# A minibinder against a bacterial stress responsive A/B barrel domain

The binder covered a mostly helical stretch of the target, a bacterial stress responsive A/B barrel domain, from Lys67 to Arg87, along with Arg93 on a strand. This surface began with charged Lys67 and Glu68, passed over the small residues Gly71, Thr72, Ala74 and Gly75, and rounded His76 and Pro77. Beyond them, acidic Glu78 and Glu81 lay near hydrophobic Leu80 and Leu83.

Target sequence: MIKHVVAFRMDKKLSADEKTDAMNKMKSLLEALPPKIDELEAAEVGINFNPTDAAFDVVLTTTHLSKEALGTYAGHPEHLEVLAYIRSVISERIVVDYEVS

The starting design had 94 residues and met this surface mainly through its third and fourth helices.

Starting sequence: MLSERERRLLAAFPSEEAQEALLDLIQQFPEEERDGYAEGLYQSIRRLGPERALEAFAEFNAPDFNEETFERSVERVLRAYRRYRRRRRRRRRR

Backbone model:
Amino acid sequence: MIKHVVAFRMDKKLSADEKTDAMNKMKSLLEALPPKIDELEAAEVGINFNPTDAAFDVVLTTTHLSKEALGTYAGHPEHLEVLAYIRSVISERIVVDYEVS
Amino acid sequence: MLSERERRLLAAFPSEEAQEALLDLIQQFPEEERDGYAEGLYQSIRRLGPERALEAFAEFNAPDFNEETFERSVERVLRAYRRYRRRRRRRRRR
């Protein structure tokens, strides 16, 4: 079983209201993906409440049954359409992929 | 030898130049993930069209690889696809 963890920083050009709306929309779109993508077992989005200089704004954790399933998810059309939106509202992302026995 | 999913993906690009570039692109992924990436990319091409699918695919998957080499492979596929599309467009103009 694979965990795919992605953290995002929101684009600094967004106003406070725009950032809030964007983060809620990201959460809604990402958490709606599991029923649309067979290779995506679960998706959870957390919005950070503690904004420090080191903090990222949003974290996504996805679950996949195999490394092959992660690959299909990564290129899946439903996922890419959501990522097109996300790209328009973030400035940075970082990724950690790890196995869970 | 190419998997069934890899063969299906290549067949979506009926240009030898595009197929060679696309194979080079897929071979940049770890072997265990290639079949999955080929499937996901094929589904994206069917829904979004080749150009948009490859651009989105590259942007969100490039950080996991040698970004410069990956981006060049994507550009090669897109260039070959655009050449193929221009030739197909000329044949349909009569």
């Amino acid at each position: 079983m694979i965990k795919h963890v992605v953290a995002f920083r929101m684009d600094k050009k967004l106003s406070a209201d725009e950032k809030t709306d964007a983060m809620n929309k990201m959460k809604s779109l990402l958490e709606a993906l599991p029923p649309k993508i067979d290779e995506l077992e679960a998706a959870e989005v957390g919005i950070n409440f503690n904004p420090t200089d080191a903090a990222f704004d949003v974290v996504l954790t996805t679950t996949h049954l195999s490394k092959e399933a992660l690959g299909t998810y990564a290129g899946h059309p439903e996922h890419l359409e959501v990522l097109a939106y996300i790209r328009s509202v973030i400035s940075e992302r970082i990724v950690v992929d790890y196995e869970v026995s | 030898m190419l998997s069934e999913r890899e063969r299906r993906l290549l067949a979506a690009f009926p240009s030898e130049e595009a197929q060679e570039a696309l194979l080079d692109l897929i071979q940049q992924f770890p072997e265990e993930e290639r079949d999955g990436y080929a499937e996901g990319l094929y589904q994206s091409i069917r829904r979004l069209g080749p150009e948009r699918a490859l651009e989105a695919f590259a942007e969100f998957n490039a950080p996991d690889f040698n970004e410069e080499t990956f981006e060049r492979s994507v550009e090669r596929v897109l260039r070959a696809y655009r050449r193929y599309r221009r030739r197909r467009r000329r044949r349909r103009r009569r």

All structures and changes in binding described here were computed, not measured. Each candidate was made from the working design, the best so far, and compared with it.

## The third helix and its neighbors

The first candidate changed binder Glu32 to Leu and Ala53 to Glu, and was predicted to bind much more weakly. Glu32 had formed a salt bridge with target Lys67, while Ala53 had only grazed target Leu80. The candidate could not be placed reliably on the target, so its contacts were unknown. Crowding or an unwelcome charge at position 53 was one possibility, but the substitutions were not separated.

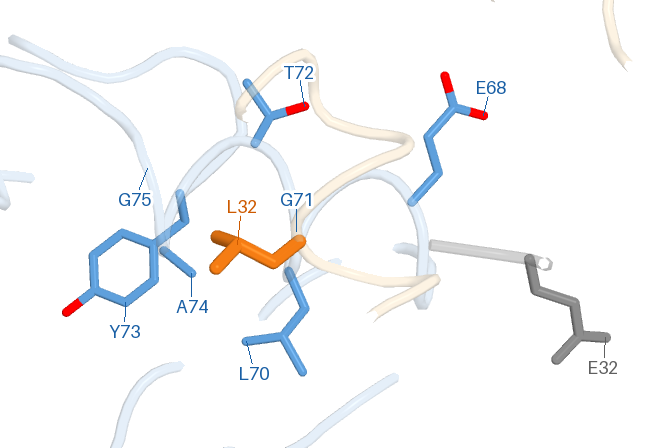
Glu32 to Leu, laid onto the earlier design's pose near target Glu68, Leu70 and Gly71, with the old side chain gray, the new one orange and target residues blue. Dashes in these pictures mark polar contacts in a single prediction; a bond that most other predictions lack is treated as absent in the text.

With binder Glu33 changed to His and Arg47 to Glu, computed binding went down. Glu33 had rested against target Lys67, and Arg47 had lain on target Pro77 and Glu78, pairing with the latter's charge. Again no dependable pose emerged. The reversal could have put two acids together, but the loss could not be assigned to it alone.

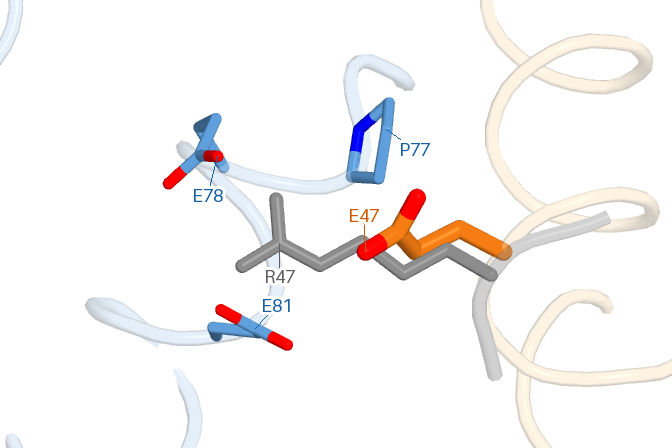
Arg47 to Glu, with target Pro77, Glu78 and Glu81.

Binder Tyr37 to Asp, together with Arg47 to Met, was far inferior by the score, and the binding geometry was uncertain. The tyrosine had covered target Gly71 and Ala74, a flat patch that a short, charged aspartate would probably cover poorly. Methionine also could not keep the salt bridge to target Glu78, so both substitutions remained suspects.

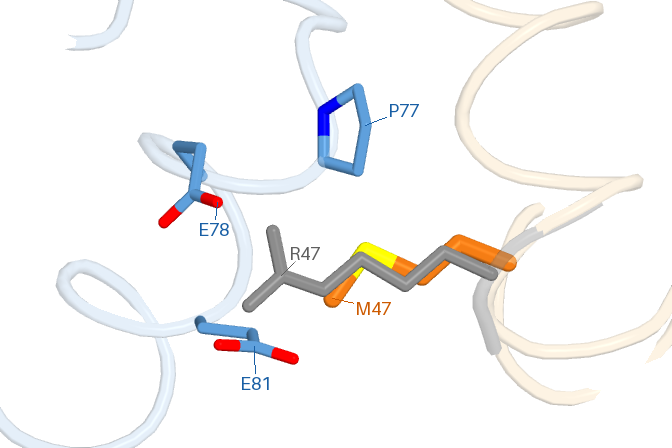
Arg47 to Met beside target Pro77, Glu78 and Glu81.

## Around target Leu70, Pro77 and Leu80

A candidate with binder Ala56 changed to Thr was predicted to bind more tightly and became the working design. Both side chains packed against target Leu80 from the fourth helix. With no new partner to explain the gain, the slightly larger threonine may simply have fitted that hydrophobic surface more closely.

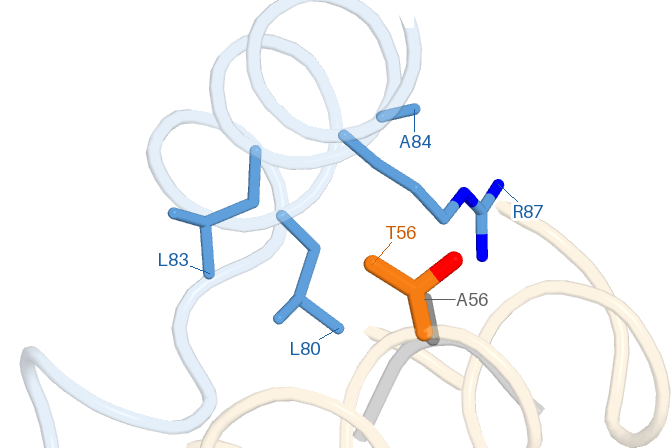
Ala56 to Thr, with target Leu80, Leu83, Ala84 and Arg87.

Changing binder Glu33 to Met and Gln43 to Arg raised computed binding again, and both were carried forward. Methionine kept the contact with target Lys67 and extended to target Leu70, a natural partner for a flexible, nonpolar chain. Arginine stayed on target Pro77 but traded glutamine's hydrogen bond with target His76 for a salt bridge with Glu39, in a target loop. Either new contact, or both, could have supplied the gain.

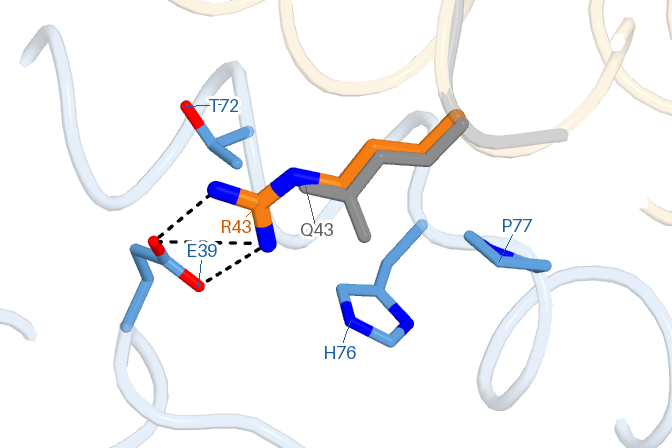
Gln43 to Arg, with target Glu39, Thr72, His76 and Pro77.

Binder Arg47 to Lys left computed binding about the same, so arginine stayed. Lysine preserved the packing on target Pro77 and the salt bridge with target Glu78, though it no longer lay against that glutamate. The two long, basic side chains appeared interchangeable here.

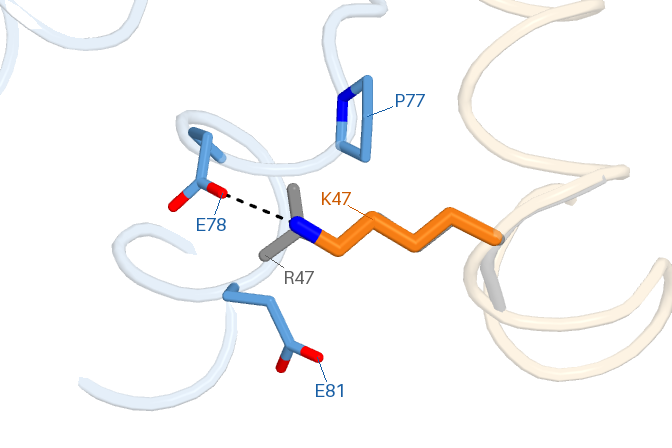
Arg47 to Lys near target Pro77, Glu78 and Glu81.

The candidate carrying binder Ala53 to Gln was predicted to bind more weakly. Where alanine had hardly reached target Leu80, glutamine packed against it and hydrogen-bonded to target Glu81. Binder Phe57 also gained contact with Leu80, while binder Arg47 lost its packing on target Glu78. The contacts did not readily explain the decline, although this result and the earlier glutamate candidate were both consistent with a preference for a small residue at 53.

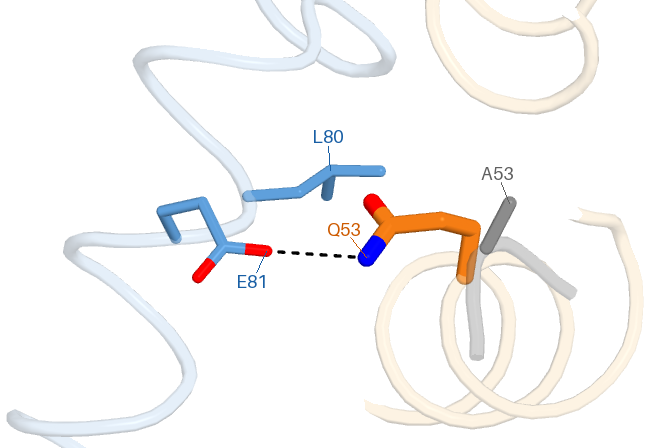
Ala53 to Gln, with target Leu80 and Glu81.

## The two ends of the interface

Computed binding fell sharply when binder Gly36 became Gln and Phe60 became Trp, and no trustworthy pose was found. Gly36 had come close enough to target Thr72 for backbone hydrogen bonding, while Phe60 had packed against target Leu83, Arg87 and Arg93. Both substitutions added bulk at close contacts, so either might have held the proteins apart.

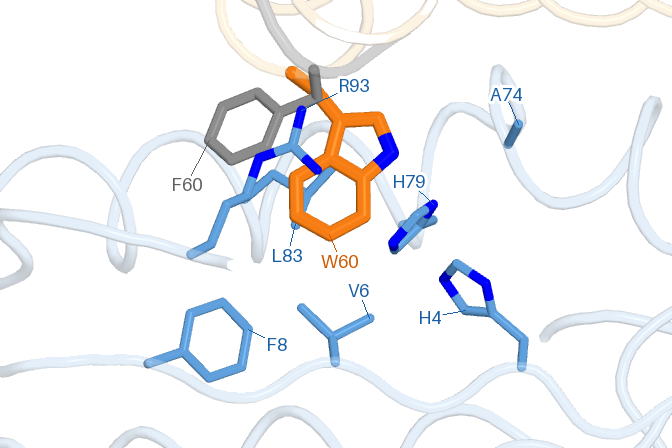
Phe60 to Trp among target His4, Val6, Phe8, His79, Leu83 and Arg93.

Binder Arg5 to Asn with Glu32 to Ala made no appreciable difference to the score, and neither was kept. Arg5, on the first helix, had formed a salt bridge with target Glu68, and Glu32 another with target Lys67. The shorter replacements only brushed those partners. These charge pairs apparently contributed little, as is common where water competes for the charges.

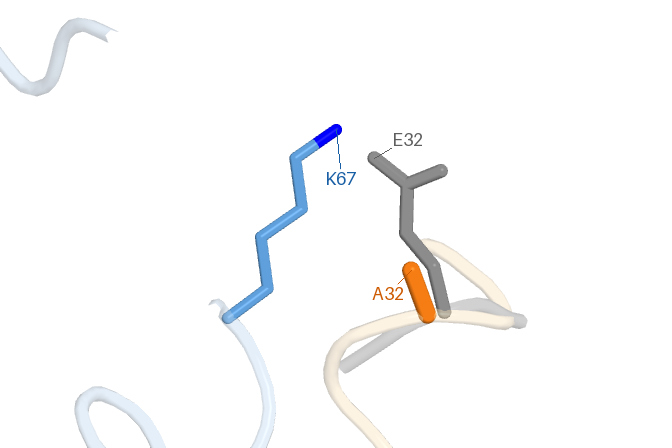
Glu32 to Ala beside target Lys67.

## The central turn and its flanks

The next candidate, binder Ser44 to Thr and Arg52 to Lys, was predicted to bind about as well as the working design, which was retained. Threonine kept serine's hydrogen bond to the backbone of target Gly75 and its packing on target Pro77. Lys52 lost the salt bridge that arginine had made with target Glu81. Binder Leu48 also left target Pro77 and Glu81, and binder Arg47 stopped packing on target Glu78, while binder Phe60 gained target Leu80. The interface seemed able to absorb these shifts.

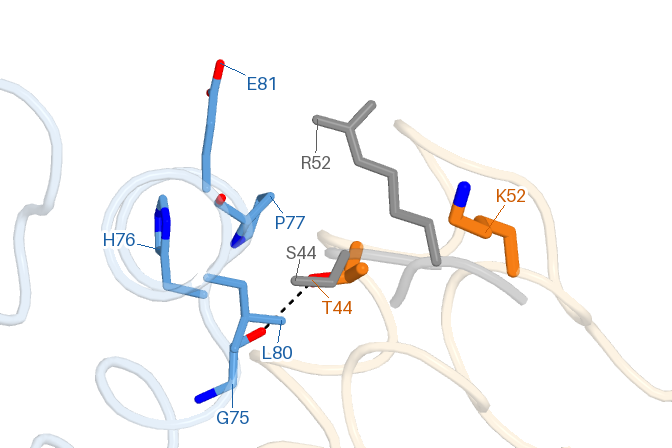
Ser44 to Thr and Arg52 to Lys, with target Gly75, Pro77, Leu80 and Glu81.

Replacing both binder Arg43 and Glu59 with Asn gave a candidate that was far inferior by the score. Asn43 still touched target Pro77 but lost the salt bridge to target Glu39. Asn59 stayed against target Arg87, with a hydrogen bond replacing glutamate's salt bridge. The loss fitted the idea that Arg43's length and charge mattered, without excluding a part for position 59.

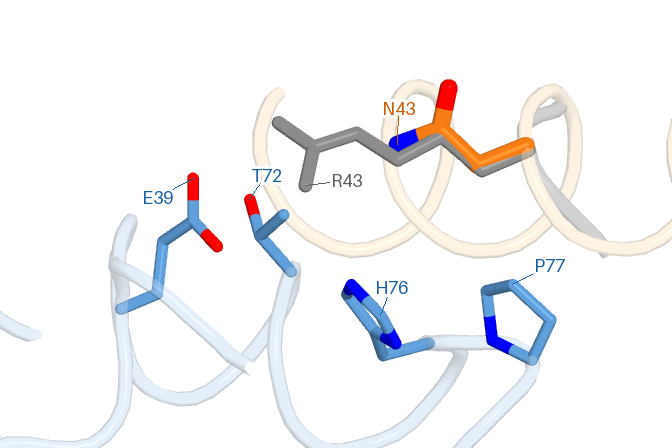
Arg43 to Asn, with target Glu39, Thr72, His76 and Pro77.

Computed binding held steady with binder Glu32 to Ser and Ser44 to Ala, and the working design stood. Ser32 gave up the salt bridge with target Lys67, merely skimming it and target Glu68. Ala44 remained on target Pro77 but had no hydroxyl to offer the backbone of target Gly75. That hydrogen bond looked dispensable, since serine, threonine and alanine had all been accommodated.

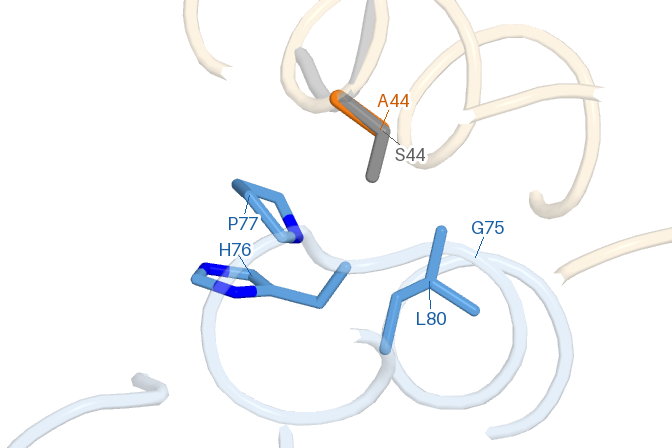
Ser44 to Ala, with target Gly75, His76, Pro77 and Leu80.

Binder Phe57 to Ser was level by the score and was not adopted. The ring had packed on target Gly75, whereas serine made only faint contact with target Leu80. Binder Tyr37 gained contact with Gly75 and binder Met33 with target Gly71, while the binder's own Glu39 left target Thr72. This small resettling may have offset the missing ring.

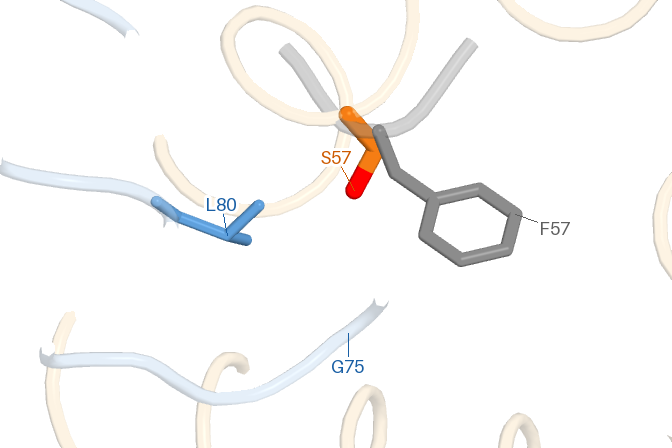
Phe57 to Ser, with target Gly75 and Leu80.

A candidate combining binder Met33 to Leu and Arg47 to Tyr was predicted to bind far more weakly. Leucine kept target Lys67 but lost Leu70, perhaps because its branched chain lacked methionine's reach. Tyrosine kept target Pro77 but lost both packing and charge pairing with Glu78. Either the shorter reach or the bulky ring could have been responsible.

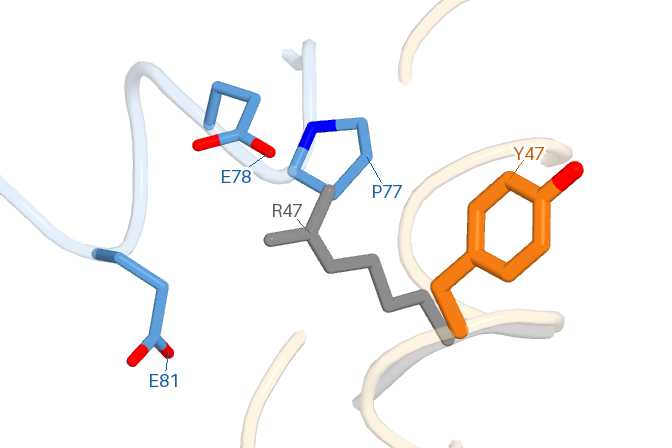
Arg47 to Tyr near target Pro77, Glu78 and Glu81.

Binder Arg47 to Glu, this time with Arg52 to Lys, left computed binding essentially unchanged and was set aside. Glu47 packed on target Pro77 despite sitting near the like charge of target Glu78, and Lys52 kept the salt bridge with target Glu81 in this model. A positive charge at 47 therefore seemed unnecessary in this background. That suggested the earlier losses involving position 47 might have owed much to the accompanying substitutions at 33 or 37.

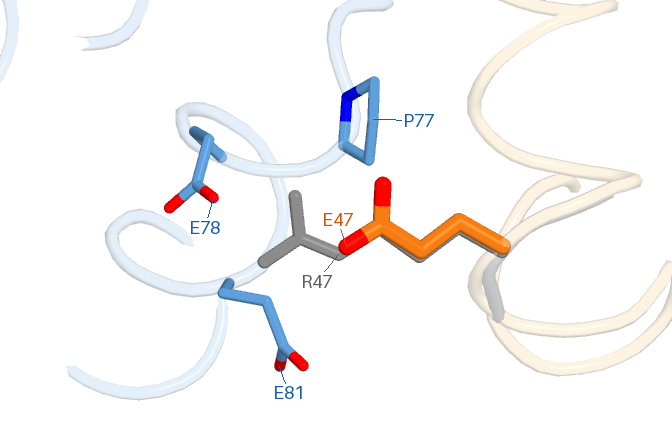
Arg47 to Glu, with target Pro77, Glu78 and Glu81.

Binder Arg5 to Lys and Gly40 to Gln together lowered computed binding greatly, leaving no convincing pose. Arg5 had paired with target Glu68, and Gly40 had sat just within reach of target Thr72, Gly75, His76 and Pro77. Because lysine conserved the charge and asparagine had been tolerated at position 5, crowding at 40 was the likelier cause. The glycine's light contacts may have marked a place with no room for a long side chain.

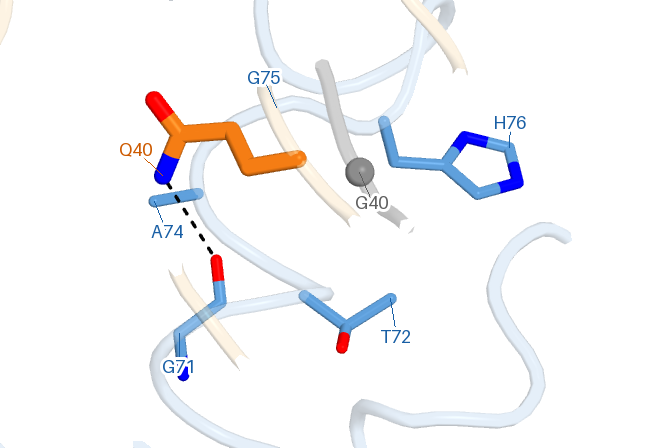
Gly40 to Gln, with target Gly71, Thr72, Ala74, Gly75 and His76.

## The fourth helix and the hydrophobic patch

With binder Phe57 changed to Leu, predicted binding was about the same, and phenylalanine stayed. Leucine packed on target Leu80 in place of Gly75. As with serine, binder Tyr37 picked up target Gly75, binder Met33 picked up target Gly71, and binder Glu39 lost target Thr72. The backbone hydrogen bond between binder Phe60 and target Arg93 also disappeared, at no evident net cost.

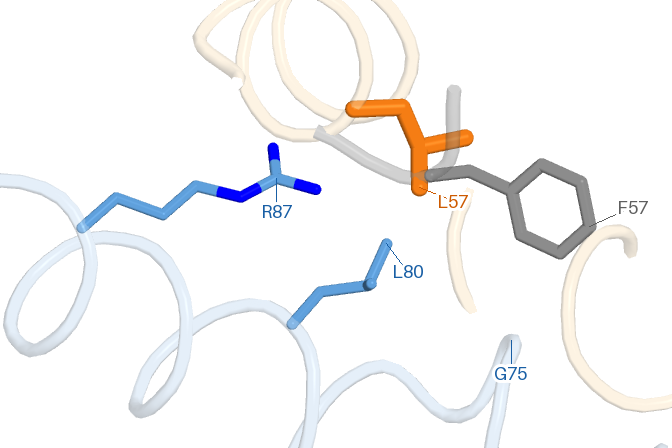
Phe57 to Leu, with target Gly75, Leu80 and Arg87.

Binder Phe57 to Ile produced no clear change in computed binding and was not kept either. Isoleucine likewise moved from target Gly75 to Leu80, with the same shifts at binder Met33, Tyr37 and Glu39. Aromatic, aliphatic and small polar residues had now performed alike, suggesting that position 57 was permissive.

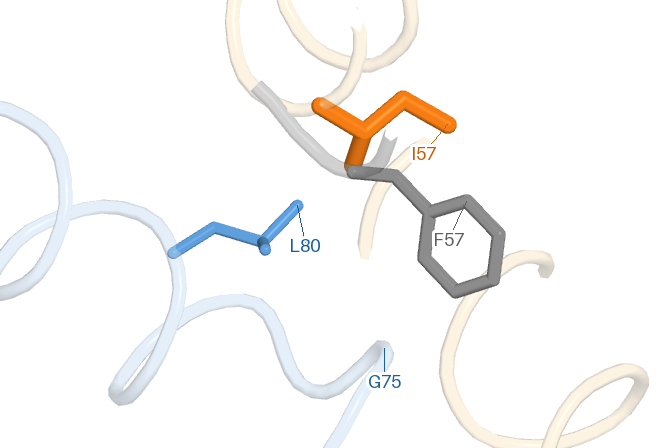
Phe57 to Ile beside target Gly75 and Leu80.

The candidate with binder Phe60 to Met and Asn61 to Tyr was predicted to bind much more tightly and became the working design. Methionine kept the packing on target Leu83, Arg87 and Arg93 and reached target Ile86 and Ile90, though the backbone hydrogen bond to Arg93 was lost. Tyrosine replaced asparagine's hydrogen bond to the backbone of target Ala74 with packing on target Ala74, His79 and Leu83. Binder Thr56 gained target Ala84 and binder Phe57 gained target Ala74 and Leu80, while binder Glu59 lost its salt bridge with target Arg87. Broader nonpolar burial probably outweighed the lost polar contacts, but neither substitution was tried alone.

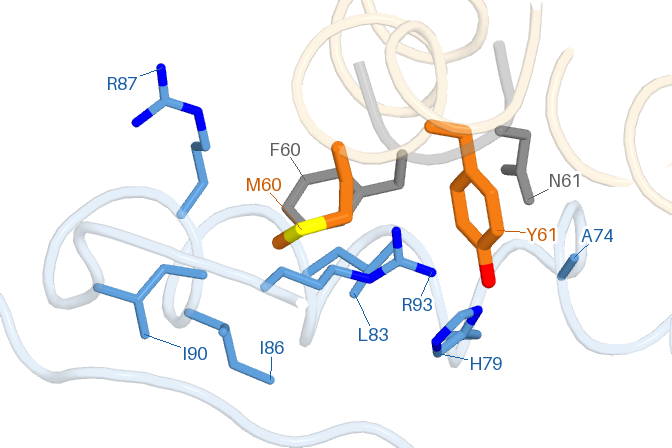
Phe60 to Met and Asn61 to Tyr, with target Ala74, His79, Leu83, Ile86, Arg87, Ile90 and Arg93.

## What this surface asked of a binder

That candidate was the best overall, carrying Glu33 to Met, Gln43 to Arg, Ala56 to Thr, Phe60 to Met and Asn61 to Tyr. It was predicted to bind far more tightly than the starting design, with a confidently modelled interface.

Final sequence: MLSERERRLLAAFPSEEAQEALLDLIQQFPEEMRDGYAEGLYRSIRRLGPERALETFAEMYAPDFNEETFERSVERVLRAYRRYRRRRRRRRRR

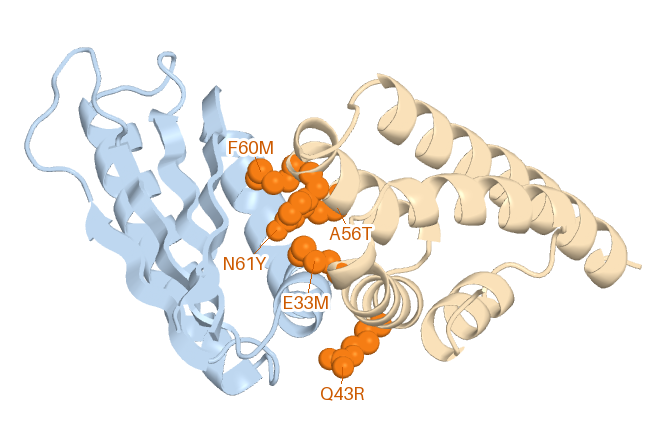
The whole final complex, with the target pale blue, the binder pale orange and the side chains that differ from the start as orange spheres.

The predictions favored close packing over the target's nonpolar patch. The largest gain paired a flexible binder Met60, reaching target Leu83, Ile86 and Ile90, with an aromatic Tyr61 across target Ala74, His79 and Leu83. Binder Thr56 on target Leu80 was the only substitution shown to help by itself. Along the third helix, the predictions favored binder Met33 against target Lys67 and Leu70, together with a long, positive Arg43 reaching target Glu39.

They also supported keeping binder Gly36 and Gly40 where the helices approached closely, and Tyr37 over target Gly71 and Ala74, although that evidence came from paired substitutions. Glutamine at 36, 40 or 53, glutamate at 53, aspartate at 37 and tryptophan at 60 all appeared only in weaker-scoring candidates. Binder positions 5, 32, 44, 52 and 57 offered more freedom, as did 47 for lysine or, in one background, glutamate. Overall, the predictions favored covering the hydrophobic patch and leaving the tight spots uncrowded over preserving every salt bridge or hydrogen bond.